# Nanobody substitutions against a DUF6908 domain-containing protein

The target was a bacterial DUF6908 domain-containing protein.

Target sequence: MLFLTHLTTLEPALLNRTGTAVKIVNEPYMALTVENIGLGPRGLPALSICHYGEQNGDLMRDPEMCFELEIEGDRLKEAHPYYFRNDYAGFEQNAIDEDTKIICARMIREQRAFSETWSRNLIEQGFLRAHQATKSA

Starting nanobody, numbered sequentially along the chain: QVQLQESGGGLVQPGGSLRLSCIASGRTFSLYYMGWFRQVPGKERTFVSGIFWFDEGAYYVNSVKGRFTISRDRAKNTVYLQMNSLKPEDTAVYYCAAKLIGEPGWYWGQGTQVTVSS

In silico complex, binder last:
Amino acid sequence: MLFLTHLTTLEPALLNRTGTAVKIVNEPYMALTVENIGLGPRGLPALSICHYGEQNGDLMRDPEMCFELEIEGDRLKEAHPYYFRNDYAGFEQNAIDEDTKIICARMIREQRAFSETWSRNLIEQGFLRAHQATKSA
Amino acid sequence: QVQLQESGGGLVQPGGSLRLSCIASGRTFSLYYMGWFRQVPGKERTFVSGIFWFDEGAYYVNSVKGRFTISRDRAKNTVYLQMNSLKPEDTAVYYCAAKLIGEPGWYWGQGTQVTVSS
């Protein structure tokens, strides 16, 4: 996911410090939150990336994805999707079973394809530029 | 921006069938979810069926499982709802709905009336 490669270059703490979070406001789009959530299902560092909507005062994930991180040196080599959630549809997809660690290859393929589309949208919508503008203020 | 156009509603007897269609046009690159909601006057819209653009599976509210089938044609940006074994309880205005990645709102069609009555 090219967006995450760029963002983690700008914000290296996302790779290695649990609880590090970045919120990017980029009107008219939903704000984006990226957070280091500690360890994923196979013990690798993990990130959550989420657009939040609002319904009746409740935050709605639209969507959230979680990735396990393959890190080389101080850089993100690859982000491996394992989780997708959409609160408007009541839909949740765990590609790696928490207990057995069995991988659903179909879900991984589908989540990876979506993450590539989402990455392109985030870059084209200007989320990296919006983040940099906030840092310069 | 996306426009949604529904067709296929009408009046049918109990046990009958209808097929709804919805075509999406405009900026469809970011389209990631399409589905159907229905509304009885004075009540809020409720989920009927939906499909994510990246997922092969279809999702249904329990009351329509086994009777309704959602399908899609990605090349035509079209979703279909085949409604079989229709019941009077299925009487409602049916709305096509869509979500685009990163946008805070839903896109809605104008609605099509489905009436199940003898």

All structures here were generated by a model, and the binding effects were predicted from them rather than measured.

## The aromatic residues of CDR1 and CDR2

The first candidate was F29->D + Y32->N + G102->L, with the starting nanobody as the baseline. In CDR1, F29 lay against the target's R120 and N121, while Y32 hydrogen-bonded to target D62 and N86 and touched F114. In CDR3, G102 made a backbone-to-backbone hydrogen bond with target M30. The substitutions were predicted to destabilize the complex. No reliable binding geometry emerged, and with three sets of contacts at stake, no single change could be blamed.

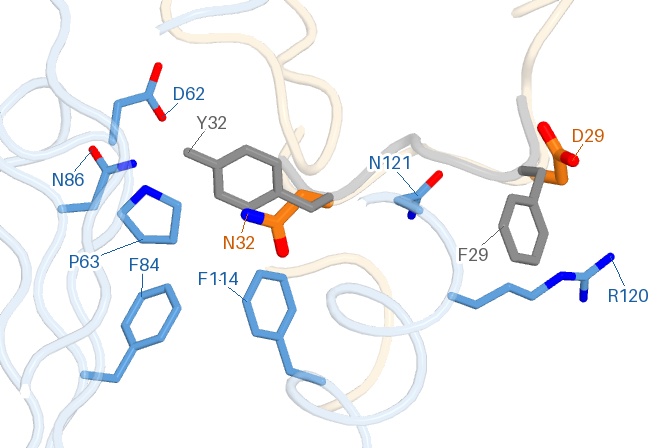
Y32->N and F29->D laid onto the baseline pose near target D62, N86, F114, R120 and N121, with old side chains gray, new ones orange and target residues blue. These views use one predicted model apiece and draw its polar contacts as dashes; the description keeps to bonds found in a majority of the models.

F29->D + P104->G replaced the same phenylalanine, along with a CDR3 proline that rested on target M30. This variant was predicted to associate about as readily as the baseline, which was kept. D29 found no lasting partner, and G104 only grazed target M30 and Y88. The phenylalanine's packing therefore seemed dispensable, shifting suspicion for the first result toward binder positions 32 and 102.

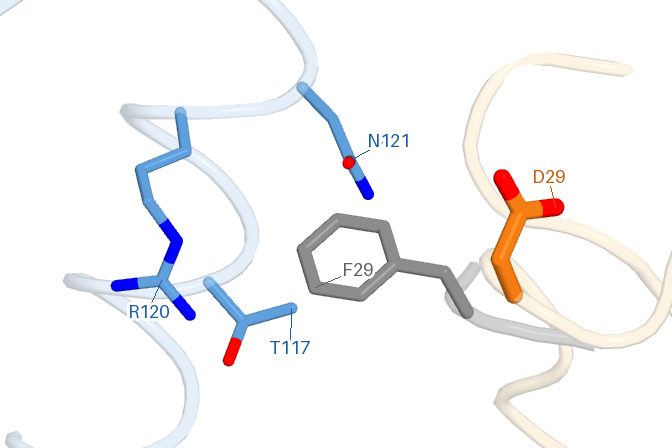
F29->D beside target T117, R120 and N121.

Next came F52->W + F54->L + P104->G. In CDR2, F52 covered target F84, N86, A89 and F91, and F54 sat on the helical target residue F114; P104 again started on M30. The variant behaved in the model as a binder roughly equivalent to the baseline and was not adopted. W52 kept all of those partners except F84, L54 still reached F114, and G104 brushed M30. Both CDR2 replacements remained bulky and hydrophobic, which probably let them cover much the same surface.

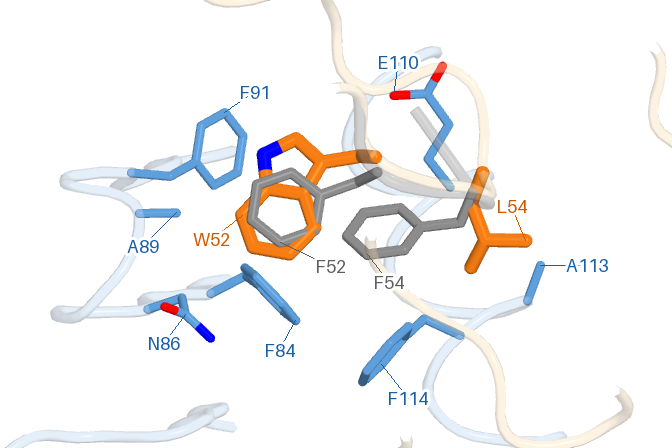
F52->W and F54->L among target F84, N86, A89, F91 and F114.

## CDR3, its CDR1 neighbours and the target's M30 loop

G102->I changed only the glycine whose backbone bonded to target M30. The prediction put it behind the baseline, and the model could not settle on a bound position. A backbone hydrogen bond does not involve the side chain, but it does require close approach and suitable backbone angles. Isoleucine, branched right beside the main chain, may have denied both.

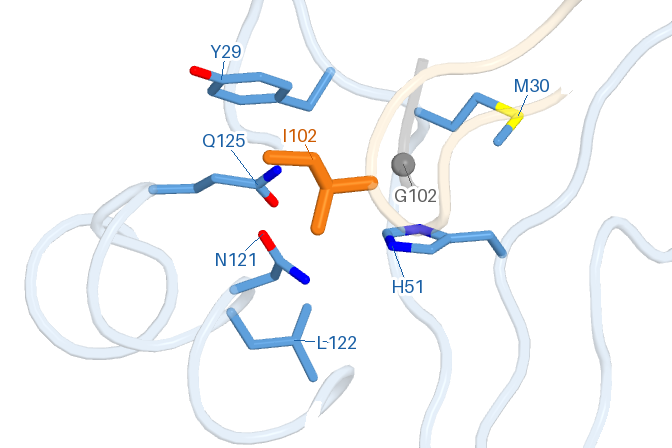
G102->I laid onto the baseline pose, with target Y29, M30, H51, N121 and Q125.

F54->L + I101->V + G102->R altered the binder's contact with target F114 at position 54, an isoleucine nestled against target F114 and W118, and the glycine paired with M30. This candidate was expected to fall short of the baseline in binding. It gave no dependable pose. Since L54 had been tolerated earlier, the long arginine was the likelier culprit, although the shorter valine might also have cost some packing.

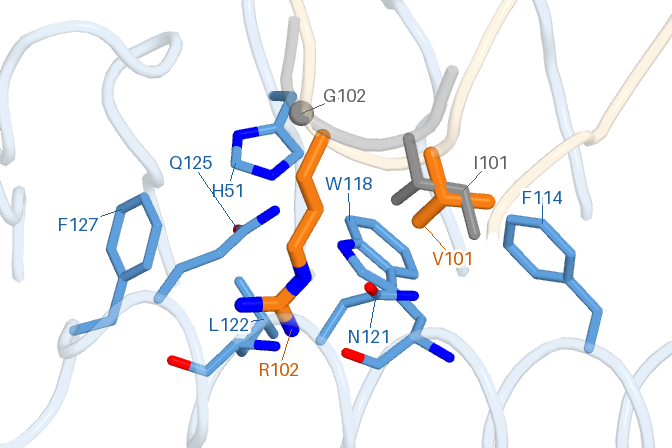
I101->V and G102->R laid onto the baseline pose, with target H51, F114, W118 and Q125.

F29->S + Y32->R + G102->S revisited the binder residues that touched target R120 and N121, bonded to D62 and N86, and paired with M30, respectively. The combination was computed to make the complex less stable. Again the nanobody could not be placed with confidence. Arginine might in principle have paired with D62, but nothing here showed that it did. Even serine may have been too large at 102, though the loss of Y32 could equally explain the result.

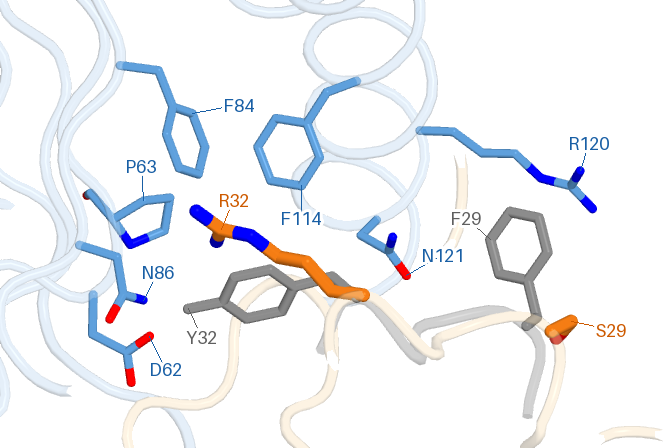
Y32->R and F29->S laid onto the baseline pose, with target D62, N86, F114, R120 and N121.

Y33->K + G102->I exchanged a CDR1 tyrosine that leaned on target A89, together with the glycine bonded to M30. The variant was predicted to associate less readily than the baseline, and its placement was uncertain. G102->I had done the same alone, so little was learned about the lysine beyond its failure to compensate.

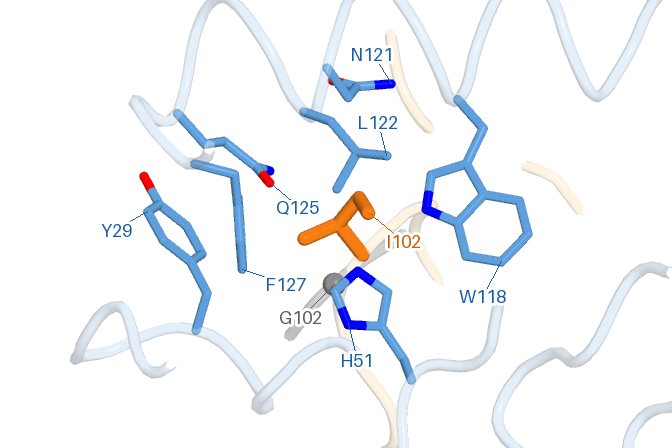
G102->I laid onto the baseline pose, with target Y29, H51, W118, N121 and Q125.

P104->L acted alone on the proline that lay against target M30. It behaved as an essentially equivalent binder in the model, so the baseline stood. Leucine took over the contact with the methionine. Together with the earlier glycine variants, this suggested that neither the proline's rigidity nor its packing mattered much.

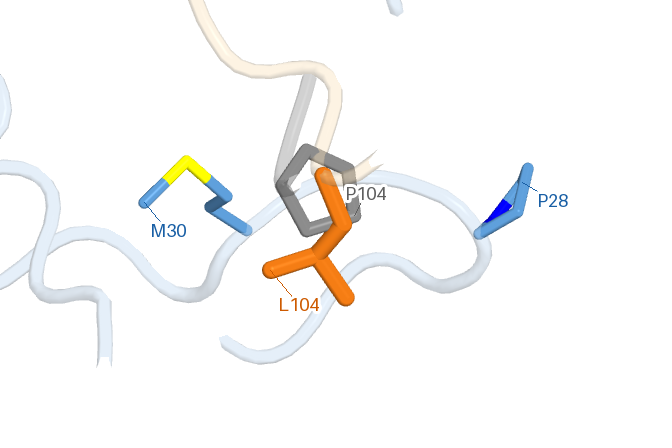
P104->L next to target P28 and M30.

## The charged contacts

K99->Q substituted the CDR3 lysine that formed a salt bridge with target D62. By prediction it came out behind the baseline, with no convincing bound arrangement. Glutamine can donate hydrogen bonds but has no charge, so the strand residue D62 apparently needed a positive partner.

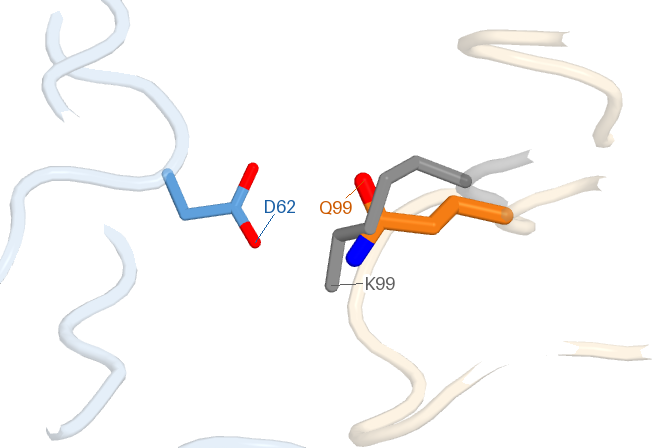
K99->Q opposite target D62.

D55->N changed a CDR2 aspartate that formed a salt bridge with target R106 but also sat near the negative target residue E110. The variant was expected to surpass the baseline in binding by a wide margin, and it became the new baseline. N55 gave up the salt bridge and settled against E110. Elsewhere, binder F29 lost its packing on target N121, and binder Y59 left target F91. Asparagine is nearly the same shape as aspartate, so relief of charge repulsion was the likely cause. A salt bridge evidently has to be judged together with the other charges around it.

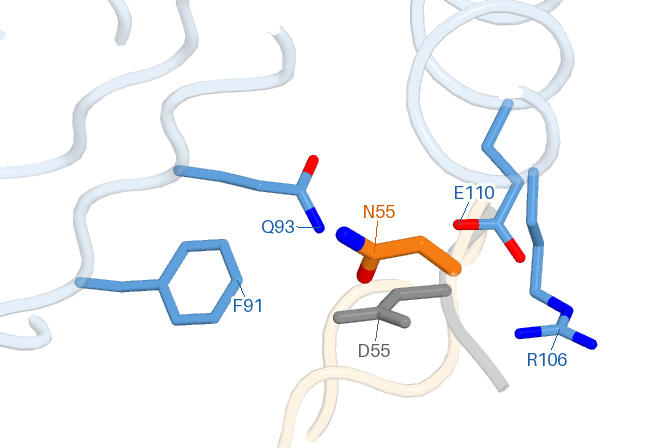
D55->N with target F91, Q93, R106 and E110.

## The target's F91 patch, Y29 loop and F114 helix

F52->L replaced the ring spanning target F84, N86, A89 and F91. It was predicted to destabilize the complex, and the D55->N design remained the baseline. Leucine held on to the two phenylalanines but no longer reached N86 or A89. Given that tryptophan had been tolerated, this patch seemed to call for a broad aromatic face, with hydrophobicity alone not enough.

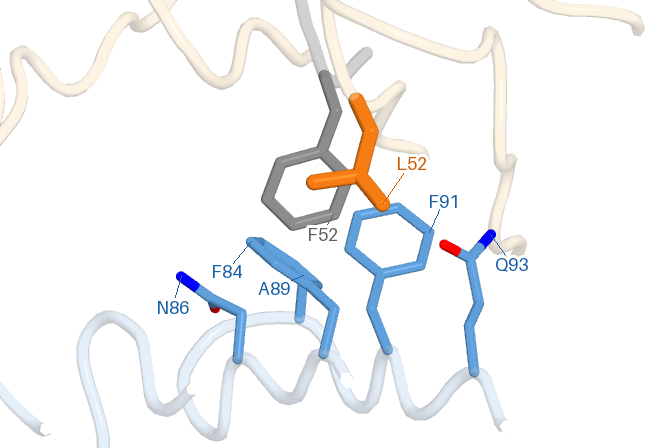
F52->L over target F84, N86, A89 and F91.

Y33->I + E103->L changed the tyrosine on target A89 and a CDR3 glutamate lying against target Y29. The variant was predicted to associate more readily than the baseline, and both substitutions were carried forward. L103 packed against target P28 as well as Y29. I33 made only glancing contact with target N86, while binder Y59 now touched A89. A nonpolar leucine plausibly suited the proline and tyrosine rings better than a carboxylate, but the two changes were never separated.

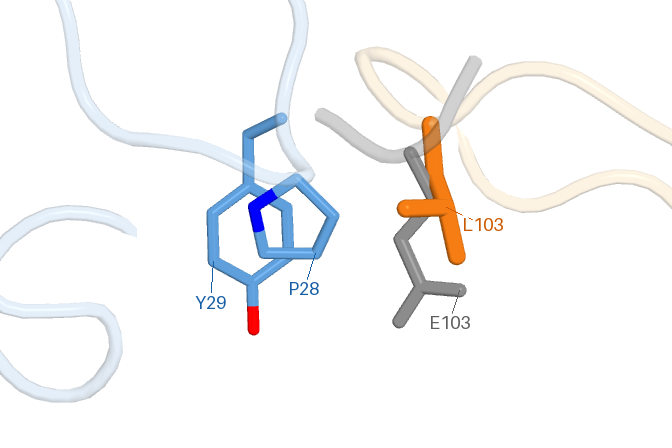
E103->L beside target P28 and Y29.

F54->G + L103->Y followed. By then binder F54 touched target F84, E110 and F114, and L103 lay on P28 and Y29. In the model this variant behaved as a severely compromised binder and was set aside. Y103 kept both loop contacts, whereas G54 made no consistent contact. The surroundings rearranged: binder F52 shifted from target A89 to F114, Y59 moved from A89 to F91, F47 reached A89, and N55 left E110. The missing hydrophobic bulk at 54, which leucine had earlier supplied, was the more probable cause, though tyrosine could not be cleared.

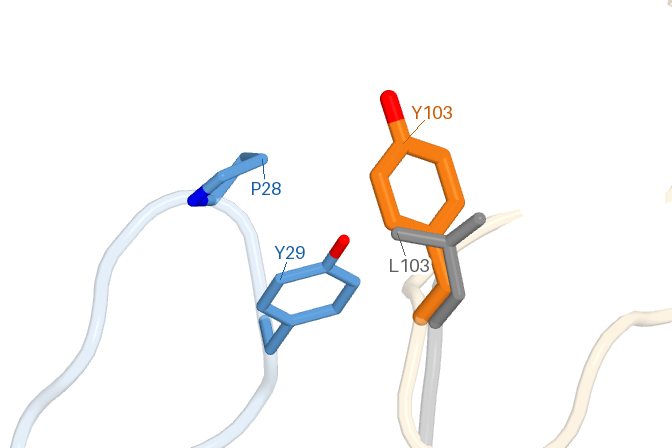
L103->Y beside target P28 and Y29.

## Contacts across the three loops

S30->G + K99->R + P104->G involved a CDR1 serine that by now only skimmed target F114 and T117, the lysine bridging to D62, and the proline on M30. The prediction placed this candidate ahead of the baseline, which it replaced. R99 preserved the salt bridge, G30 lightly touched target T117 and N121, and G104 grazed M30. Binder F29 gained packing on target T117, R120 and N121, while binder L31 withdrew from F114, T117 and W118. Glycine may have let CDR1 reseat on the helix, or arginine may have engaged D62 better. Neither was tried alone, and P104->G had appeared neutral before.

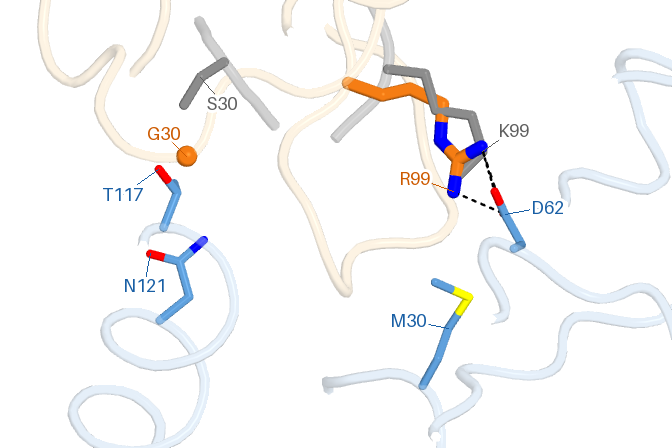
K99->R and S30->G with target M30, D62, T117 and N121.

G57->L added a side chain where CDR2 made only faint contact with target F91. The variant was expected to fall far short of the baseline in binding and was not kept. L57 did pack on F91, and binder I101 gained a backbone hydrogen bond to target N121, while binder F54 lost target Q111. These contacts did not explain so large a drop. The loop may have depended on backbone angles that glycine adopts most easily.

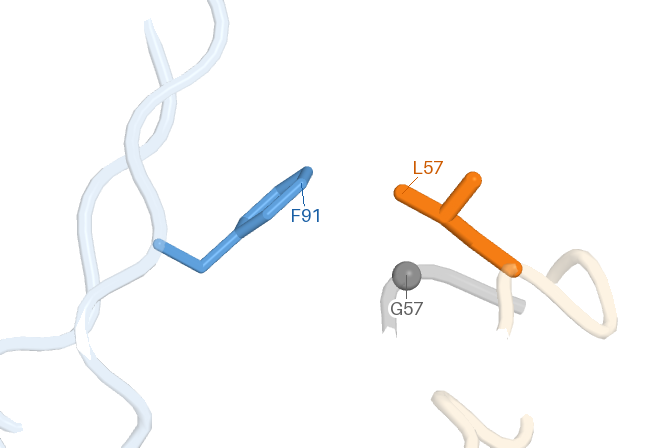
G57->L next to target F91.

## The interface as a whole

The best design combined S30->G + Y33->I + D55->N + K99->R + E103->L + P104->G. It had a confidently modelled interface and was predicted to bind far better than the starting nanobody.

Final sequence: QVQLQESGGGLVQPGGSLRLSCIASGRTFGLYIMGWFRQVPGKERTFVSGIFWFNEGAYYVNSVKGRFTISRDRAKNTVYLQMNSLKPEDTAVYYCAARLIGLGGWYWGQGTQVTVSS

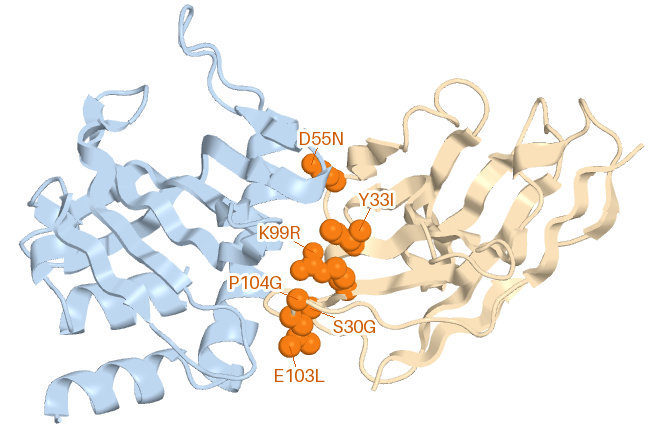
The final complex, with the target pale blue, the nanobody pale orange and side chains that differ from the start as orange spheres.

For this target, the predictions favored a positive side chain at binder position 99 facing D62, and a neutral amide at 55 beside E110. They favored an aromatic ring at 52 over target F84, N86, A89 and F91, a sizeable hydrophobic residue at 54 against F114, and probably leucine at 103 on the target's Y29 loop. Glycine was preferred at 57 and at 102, whose backbone bonded to target M30.

Binder Y32, bonded to target D62 and N86, and I101, packed on F114 and W118, looked worth retaining, although neither was changed alone. Binder positions 29 and 104 were permissive. The changes to avoid were a negative charge near E110, loss of the charge at D62, shrinking the hydrophobic cover on the F91 patch or removing it from F114, and adding bulk at binder position 57 or 102.